# Substitutions in a minibinder against a Veronia Nudix hydrolase domain-containing protein

Target sequence: MIDQTKLKERKLKVCPVVSREMNGETEVLAFCHPLAGKQLVKGTIEIAESPSDAAIRELYEESGVTVIGAPRFLCHWHAVHQNQEWYFYHCQTEKLVGSWQHFTNDDGGHHFAFFWHRLKQLPDSDWHPVFRDALAEIAKHF

Starting binder, the first template: SRQRINDLIAAVEYLQRLRAEGGFTKREQRRELAAFARSQGVRPEDVLFIVDLSDDNLDAKLYNLRVARAQ

In silico complex, binder last:
Amino acid sequence: MIDQTKLKERKLKVCPVVSREMNGETEVLAFCHPLAGKQLVKGTIEIAESPSDAAIRELYEESGVTVIGAPRFLCHWHAVHQNQEWYFYHCQTEKLVGSWQHFTNDDGGHHFAFFWHRLKQLPDSDWHPVFRDALAEIAKHF
Amino acid sequence: SRQRINDLIAAVEYLQRLRAEGGFTKREQRRELAAFARSQGVRPEDVLFIVDLSDDNLDAKLYNLRVARAQ
Repeated sequence: MIDQTKLKERKLKVCPVVSREMNGETEVLAFCHPLAGKQLVKGTIEIAESPSDAAIRELYEESGVTVIGAPRFLCHWHAVHQNQEWYFYHCQTEKLVGSWQHFTNDDGGHHFAFFWHRLKQLPDSDWHPVFRDALAEIAKHF
Repeated sequence: SRQRINDLIAAVEYLQRLRAEGGFTKREQRRELAAFARSQGVRPEDVLFIVDLSDDNLDAKLYNLRVARAQ
């Protein structure tokens, strides 16, 4: 059941997870925001939008990456940060290069610099704590 | 510089308080932030860009500034 109050308050977030296997290790897609540090792709689920559709939309808007087929639900997570509810989806994609930049109009227009984060690597202080906690939740499913 | 970091932290904290009150358009937020900057001896053009940040990225910016200040 989607919390209608939190939906209207823009507290329901989707996190589309793109993964790859590299040298026997799982890596997940991440990026550097030029003003806000290292992040995972994340966005607000809009009114009348399914979480699965939100995952597809946010991944494309922020990274330029297209999802193949339907996203696979991983988990729902209560993020203590600002009392948010996050819905994690694994998103199948074509093979992606190790890094690229993608322009987005978000936050007034910026280039997000995409990279791969190894799930077993402890995130450093360039990651806001909410994303460090999100990475720990993601790691439970790999 | 440390002074520049402190100026930005103050601007971000002020904007977060404005947003927490609610009822301000982005134009109104820019106006209020510009007035705040002037009152602190800071040029508005040095801080107004933060109005474009979402609430989540404004919080992330504040976190990064605080980490930078601690170094």

Every structure and binding effect described here is a computational prediction rather than a measurement.

## Trial 1: Asp59Gln/Lys61Leu

Does Asp59Gln/Lys61Leu make the binder stick better to the target?

Prediction: No, it weakens binding. In the binder's fourth helix, Gln59 keeps aspartate's contacts with target His81 and His128, but Leu61 only grazes target Leu35, which lysine rested against. Binder Tyr63 also loses its hydrogen bond to the backbone of target Ser125. Either substitution could be responsible.

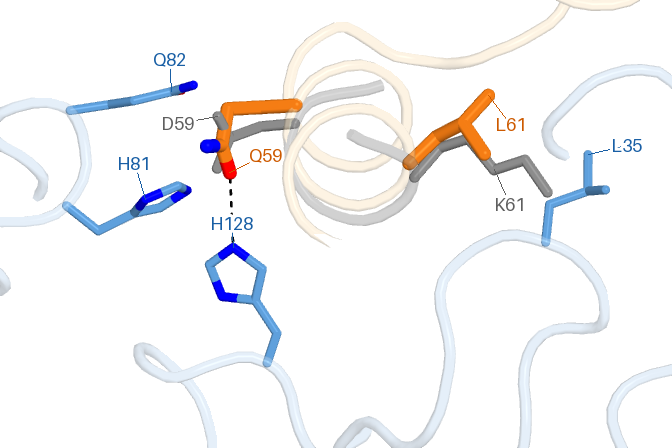
Asp59Gln/Lys61Leu near target Leu35, His81 and His128, with old side chains gray, new ones orange and target residues blue. Each close-up shows one of several predicted models, with close polar atoms joined by dashes; some don't hold up in repeat predictions, and the text doesn't count them.

## Trial 2: Phe49Ile/Asp52Glu/Ala60Glu

How does Phe49Ile/Asp52Glu/Ala60Glu compare with the template in affinity?

Prediction: It falls far short, and no reliable complex emerges. In the template, third-helix Phe49 touches target Leu35 and Asp52 lies against target Asp107 and Gly108, while fourth-helix Ala60 meets target Ala36. A charged glutamate may fit poorly in alanine's place, though its effect is not isolated.

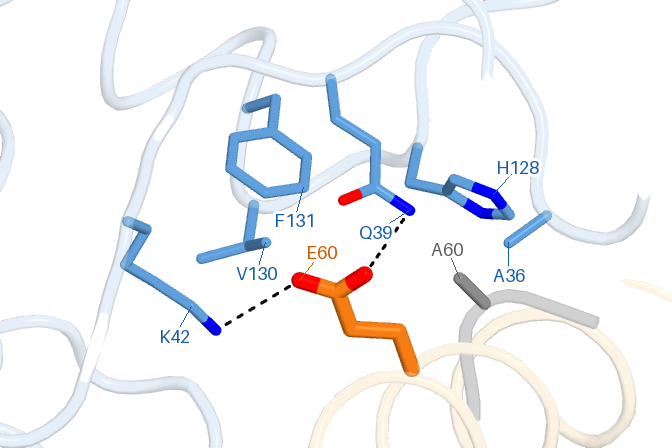
Ala60Glu beside target Ala36, His128 and Phe131.

## Trial 3: Ser54Asp/Lys61Arg/Asn64Arg

Would Ser54Asp/Lys61Arg/Asn64Arg bind better or worse than the template?

Prediction: Better, and it becomes the template. Arg61 keeps lysine's contact with target Leu35 and adds a hydrogen bond to its backbone. Arg64 trades asparagine's backbone bond to target Ala36 for one to Leu35, lies along target Leu35, Ala36 and Gly37, and forms a salt bridge with target Asp126. In the binder's loop, Asp54 retains a backbone bond to target Asp107 but brings like charges together.

Arginine's reach and multiple hydrogen-bond donors plausibly outweigh that repulsion and the loss of binder Tyr63's bond to target Ser125.

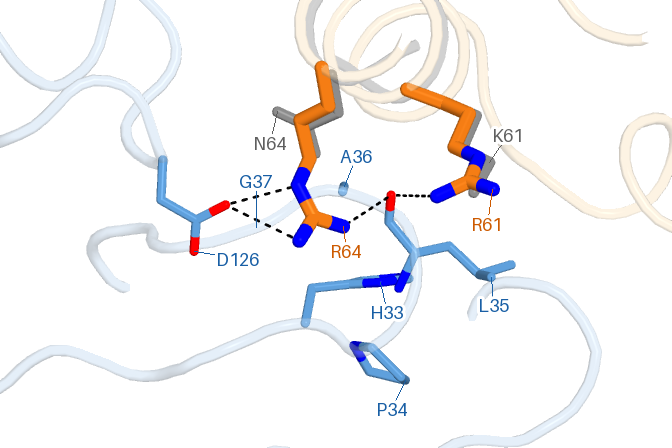
Lys61Arg/Asn64Arg with target Leu35, Ala36, Gly37 and Asp126.

## Trial 4: Tyr63Arg

Should we worry that Tyr63Arg might harm binding?

Prediction: Yes, binding worsens. Arginine still lies against target His128 and Pro129 but loses tyrosine's hydrogen bond to target Arg132, whose positive charge may repel it. Binder Asp56 also loses its salt bridge to target Lys13, and binder Asp59 its contact with target His81.

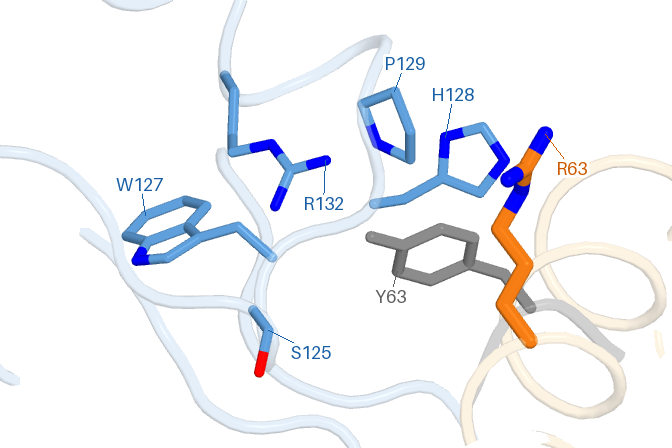
Tyr63Arg near target His128, Pro129 and Arg132.

## Trial 5: Asp54Glu/Ala60Gly

Does Asp54Glu/Ala60Gly improve binding?

Prediction: No, it makes binding worse. Glu54 keeps the backbone bond to target Asp107 and eases the close approach of like charges. Gly60, however, hardly reaches target Ala36 and His128, which alanine's methyl group touched, and binder Asp59 parts from target His81. Removing the methyl may leave a gap and loosen the helix.

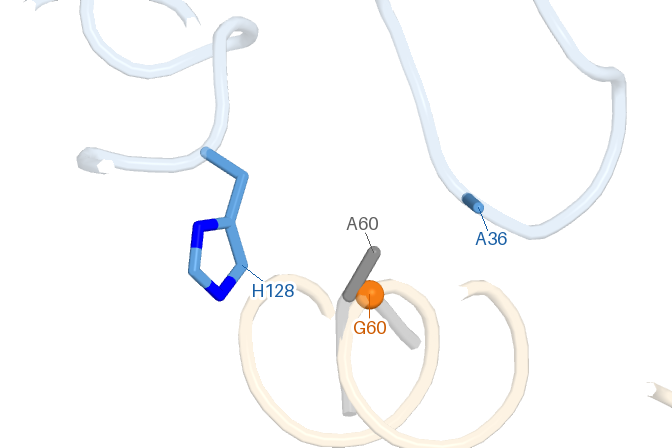
Ala60Gly beside target Ala36 and His128.

## Trial 6: Asp54Glu/Asp56Gly/Tyr63Leu

Would Asp54Glu/Asp56Gly/Tyr63Leu help the binder hold on?

Prediction: No, binding is far weaker, with no dependable placement on the target. In the template, fourth-helix Asp56 forms salt bridges with target Lys13 and Lys42 and a hydrogen bond with target Gln84. Glycine can supply none of these, and Leu63 cannot reproduce tyrosine's bond to target Arg132. Both losses may contribute.

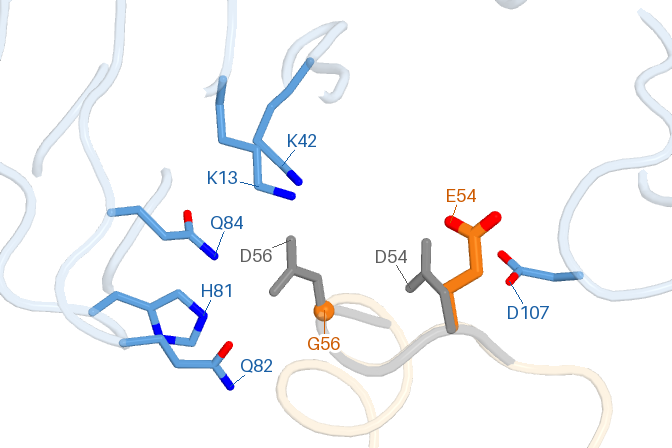
Asp54Glu/Asp56Gly laid onto the template's pose, near target Lys13, Lys42, Gln84 and Asp107.

## Trial 7: Leu53Phe

How does the affinity of Leu53Phe measure up to the template's?

Prediction: It falls well short. The new loop residue keeps leucine's contacts with target Leu35 and Asp107 and also reaches target His33, while binder Ala60 loses touch with target His128. The bulky ring may shift how the binder sits, so an added contact need not be a gain.

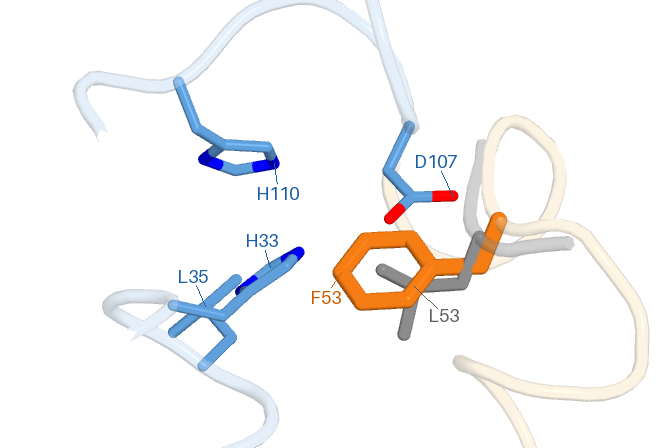
Leu53Phe among target His33, Leu35 and Asp107.

## Trial 8: Phe49Ile/Ala60Gln/Arg64Gln

Is Phe49Ile/Ala60Gln/Arg64Gln a better or worse binder than the template?

Prediction: Far worse. Ile49 still touches target Leu35, and Gln60 adds target Phe131 to alanine's contacts. Gln64 bonds to the backbone of target Asp126 but gives up arginine's salt bridge there and its hold on Leu35. That loss is a plausible cause, and new hydrogen bonds from binder Asp59 and Tyr63 do not rescue the variant.

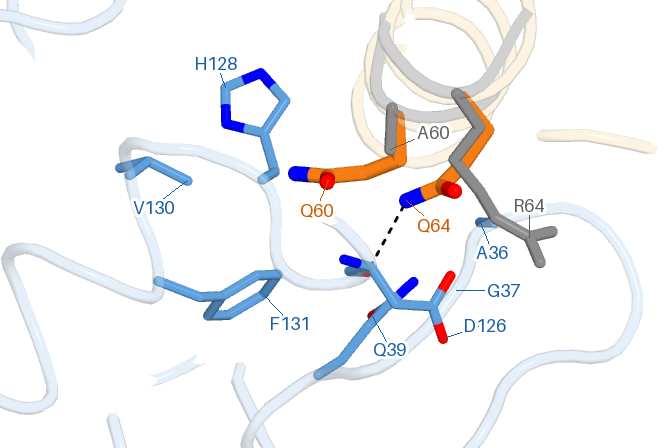
Ala60Gln/Arg64Gln near target Ala36, Asp126, His128 and Phe131.

## Trial 9: Tyr63Asp

Is there reason to fear that Tyr63Asp will damage binding?

Prediction: Yes, binding worsens sharply, and no convincing bound arrangement appears. Although a negative charge might seem to suit target Arg132, aspartate is probably too short to replace the ring that covered target His128 and Pro129.

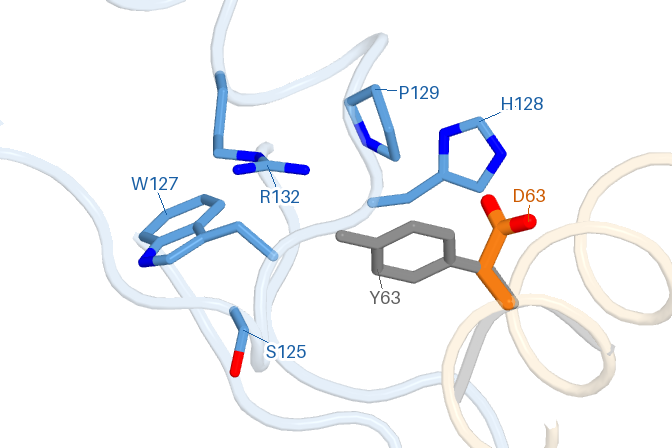
Tyr63Asp laid onto the template's pose, beside target His128, Pro129 and Arg132.

## Trial 10: Asp56Asn/Arg61Glu

Does Asp56Asn/Arg61Glu strengthen binding?

Prediction: No, it makes binding much worse, leaving the binder's position uncertain. Asn56 lacks the charge that paired with target Lys13 and Lys42, and glutamate cannot donate Arg61's hydrogen bond to the backbone of target Leu35. Either loss could explain the result.

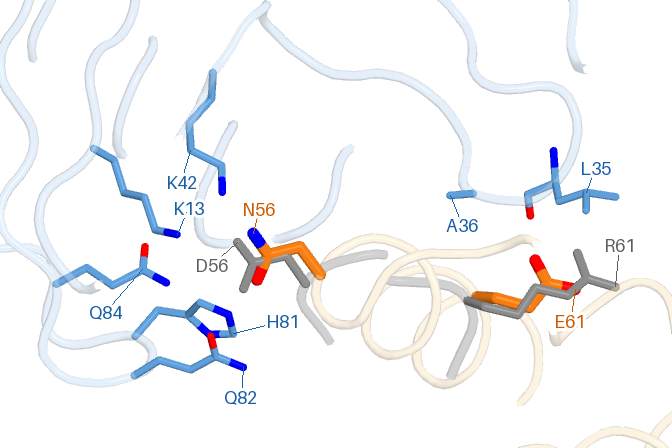
Asp56Asn/Arg61Glu near target Lys13, Leu35 and Lys42.

## Trial 11: Tyr63His

Does Tyr63His give the binder a firmer grip?

Prediction: Yes, it improves binding and becomes the template. Histidine stays against target His128 and Pro129, exchanging the bond to target Arg132 for one to the backbone of target Ser125. Binder Arg64 gains a bond to the backbone of target Pro34. Since arginine and aspartate both did worse than tyrosine, this spot seems to favor an aromatic ring with a well-placed polar group.

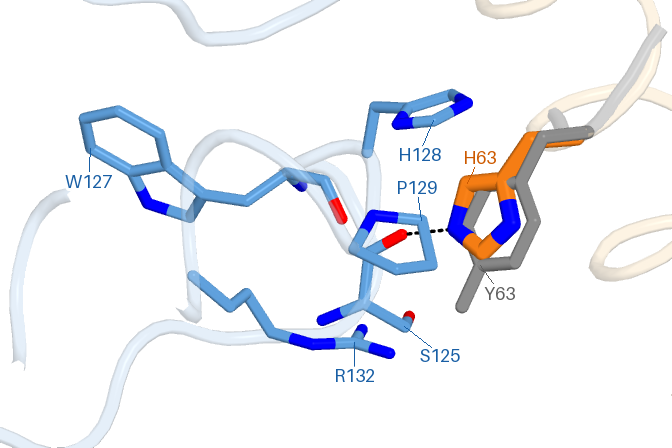
Tyr63His with target Ser125, His128, Pro129 and Arg132.

## Trial 12: Asp52Glu/Arg61Val/Arg64Glu

Where does Asp52Glu/Arg61Val/Arg64Glu stand against the template in affinity?

Prediction: Far below it. Glu52 keeps aspartate's contacts, but replacing the arginines removes their hydrogen bonds to the backbone of target Pro34 and Leu35. Glu64 also puts a negative charge beside target Asp126, probably turning attraction into repulsion. Binder Leu53, Asn57 and Ala60 lose contacts too.

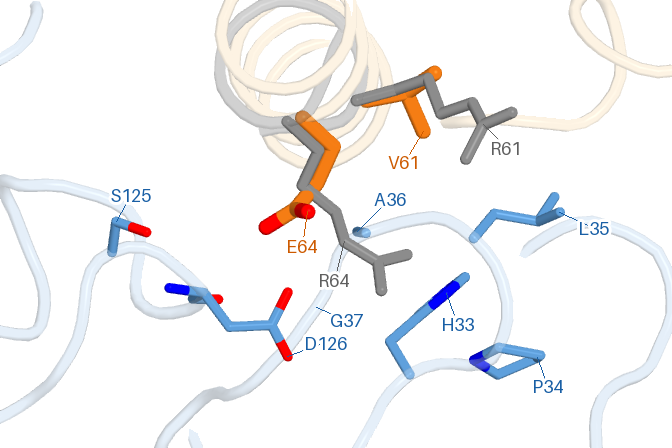
Arg61Val/Arg64Glu near target Pro34, Leu35 and Asp126.

## Trial 13: Leu53Ala

Would Leu53Ala bind more tightly or more loosely than the template?

Prediction: Much more loosely. Alanine gives up leucine's side-chain contacts with target Leu35 and Asp107. A backbone bond to Asp107 now comes from binder position 53 instead of 54, and binder Arg61 gains a salt bridge to Asp107, suggesting a local rearrangement. With both alanine and phenylalanine faring badly, leucine's size appears to matter.

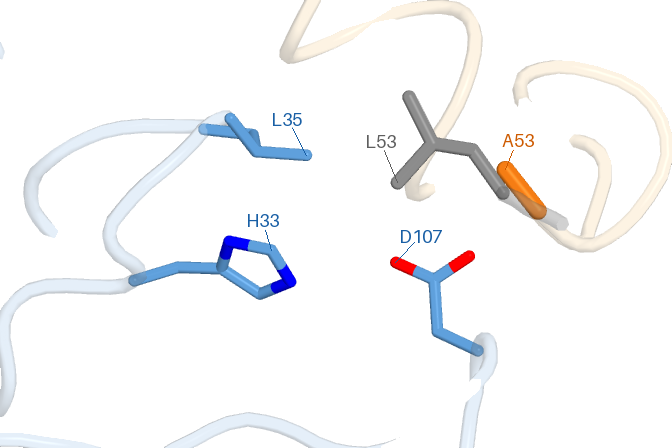
Leu53Ala beside target His33, Leu35 and Asp107.

## Trial 14: Asn6Val/Leu8Gly

Should we be concerned that Asn6Val/Leu8Gly might spoil binding?

Prediction: No, it enhances binding, and this variant becomes the template. Both positions lie in the binder's first helix and make no lasting contact with the target before or after. Binder Arg64 stops resting against target Leu35 but keeps its bond to that backbone. The contacts do not explain the gain.

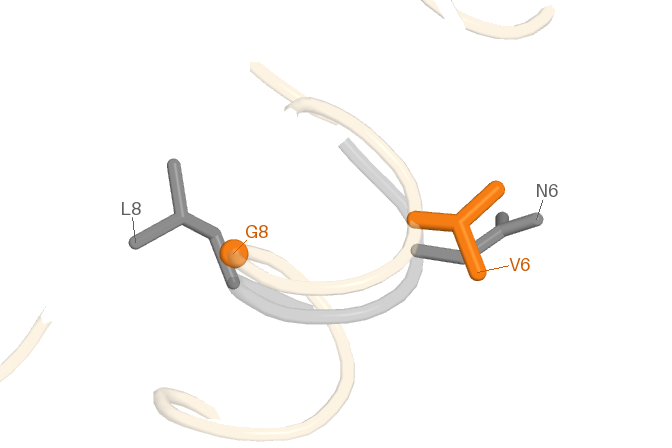
Asn6Val/Leu8Gly, with no target residue close enough to be drawn.

## Trial 15: Asp54Phe/Asp59Leu

Does Asp54Phe/Asp59Leu improve binding?

Prediction: No, binding is far worse, and the complex cannot be modelled with confidence. Phe54 removes the like charge beside target Asp107 but puts a large hydrophobic ring there. Leu59 cannot make aspartate's hydrogen bond to target His128. One or both positions may need a polar side chain.

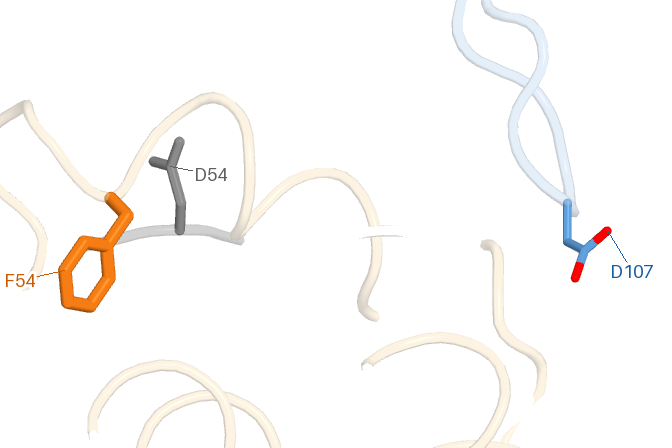
Asp54Phe next to target Asp107.

## Trial 16: His63Gln/Arg64Ile

Does His63Gln/Arg64Ile make the binder stick better?

Prediction: No, it weakens binding greatly. In this template, His63 bonds to the backbone of target Ser125 and Trp127. Gln63 loses both bonds and the contact with target Pro129, keeping only target His128. Ile64 merely touches target Asp126, without arginine's salt bridge or backbone bonds. Together they strip polar links that probably secure this end of the helix.

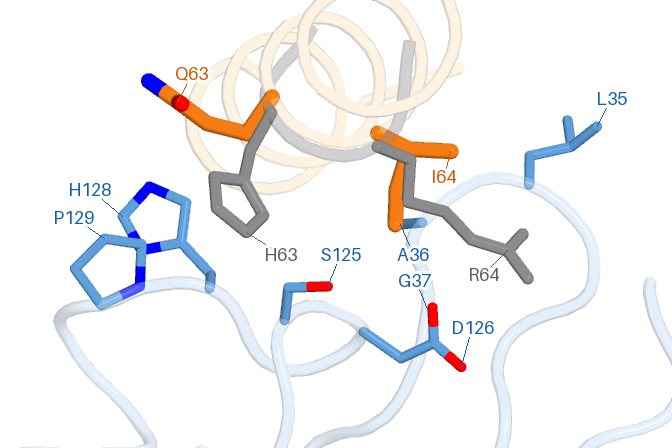
His63Gln/Arg64Ile near target Ser125, Asp126, His128 and Pro129.

## Trial 17: Asp52Arg

How does Asp52Arg compare with the template in affinity?

Prediction: It falls short. Arginine touches target Asp107 without forming a salt bridge, and it loses aspartate's contact with target Gly108. An opposite charge nearby seems to offer little unless the geometry lets the two pair.

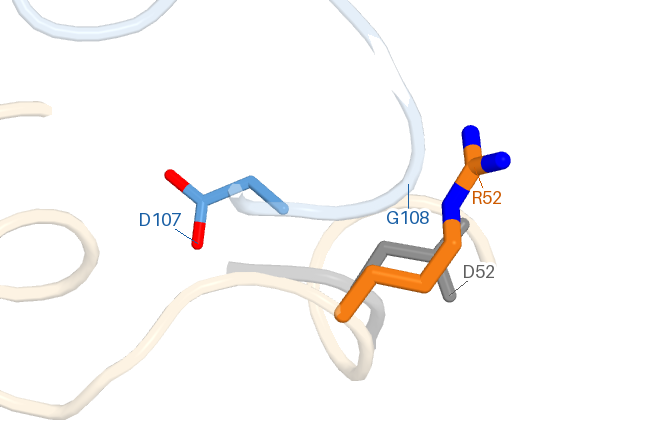
Asp52Arg beside target Asp107 and Gly108.

## Trial 18: Asn57Val/His63Leu/Val67Thr

Would Asn57Val/His63Leu/Val67Thr bind better or worse than the template?

Prediction: Far worse, with no trustworthy bound structure. All three positions lie in the fourth helix. Valine cannot make Asn57's hydrogen bonds to target Gln39 and Asp107, nor can leucine make those of His63. Thr67 adds a hydroxyl where valine touched target Ser125. The lost bonds are the likelier cause, though no substitution is isolated.

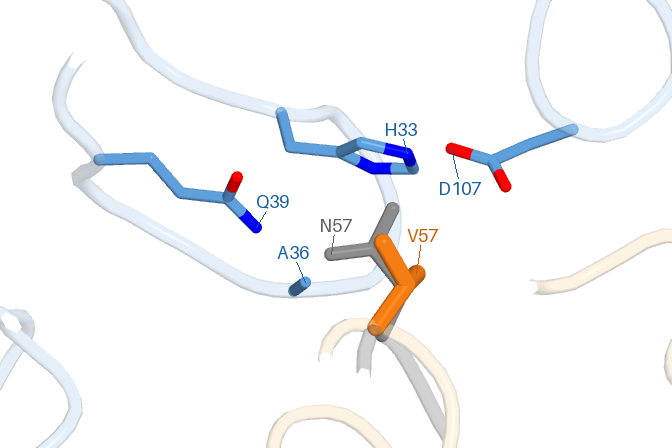
Asn57Val among target Ala36, Gln39 and Asp107.

## What this target wants from a binder

The best design comes from trial 14 and carries Asn6Val/Leu8Gly/Ser54Asp/Lys61Arg/Tyr63His/Asn64Arg. It is predicted to bind far better than the starting binder, with a confidently modelled interface.

Final sequence: SRQRIVDGIAAVEYLQRLRAEGGFTKREQRRELAAFARSQGVRPEDVLFIVDLDDDNLDARLHRLRVARAQ

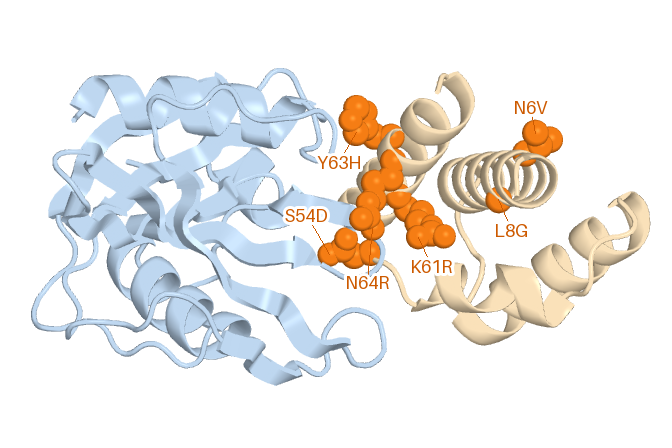
The final complex, with the target pale blue, the binder pale orange and side chains that differ from the start as orange spheres.

The predictions favor an interface carried by the binder's fourth helix and the loop before it. Single substitutions give the clearest guidance: a medium-sized hydrophobic leucine at 53, histidine at 63 to cover target His128 and Pro129 while bonding to nearby backbone, and aspartate over arginine at 52.

Combined substitutions suggest, less directly, arginines at binder positions 61 and 64 for the target's Pro34–Leu35 backbone, with Arg64 also pairing with target Asp126. They also support keeping the binder's acidic Asp56 toward target Lys42, polar Asn57 toward target Gln39 and Asp107, Asp59 toward target His128, and small Ala60 against target Ala36.

The predictions disfavor shrinking or enlarging Leu53, replacing the ring at 63 with a charged side chain, placing an acid at 64, and swapping hydrogen-bonding residues for hydrophobic ones.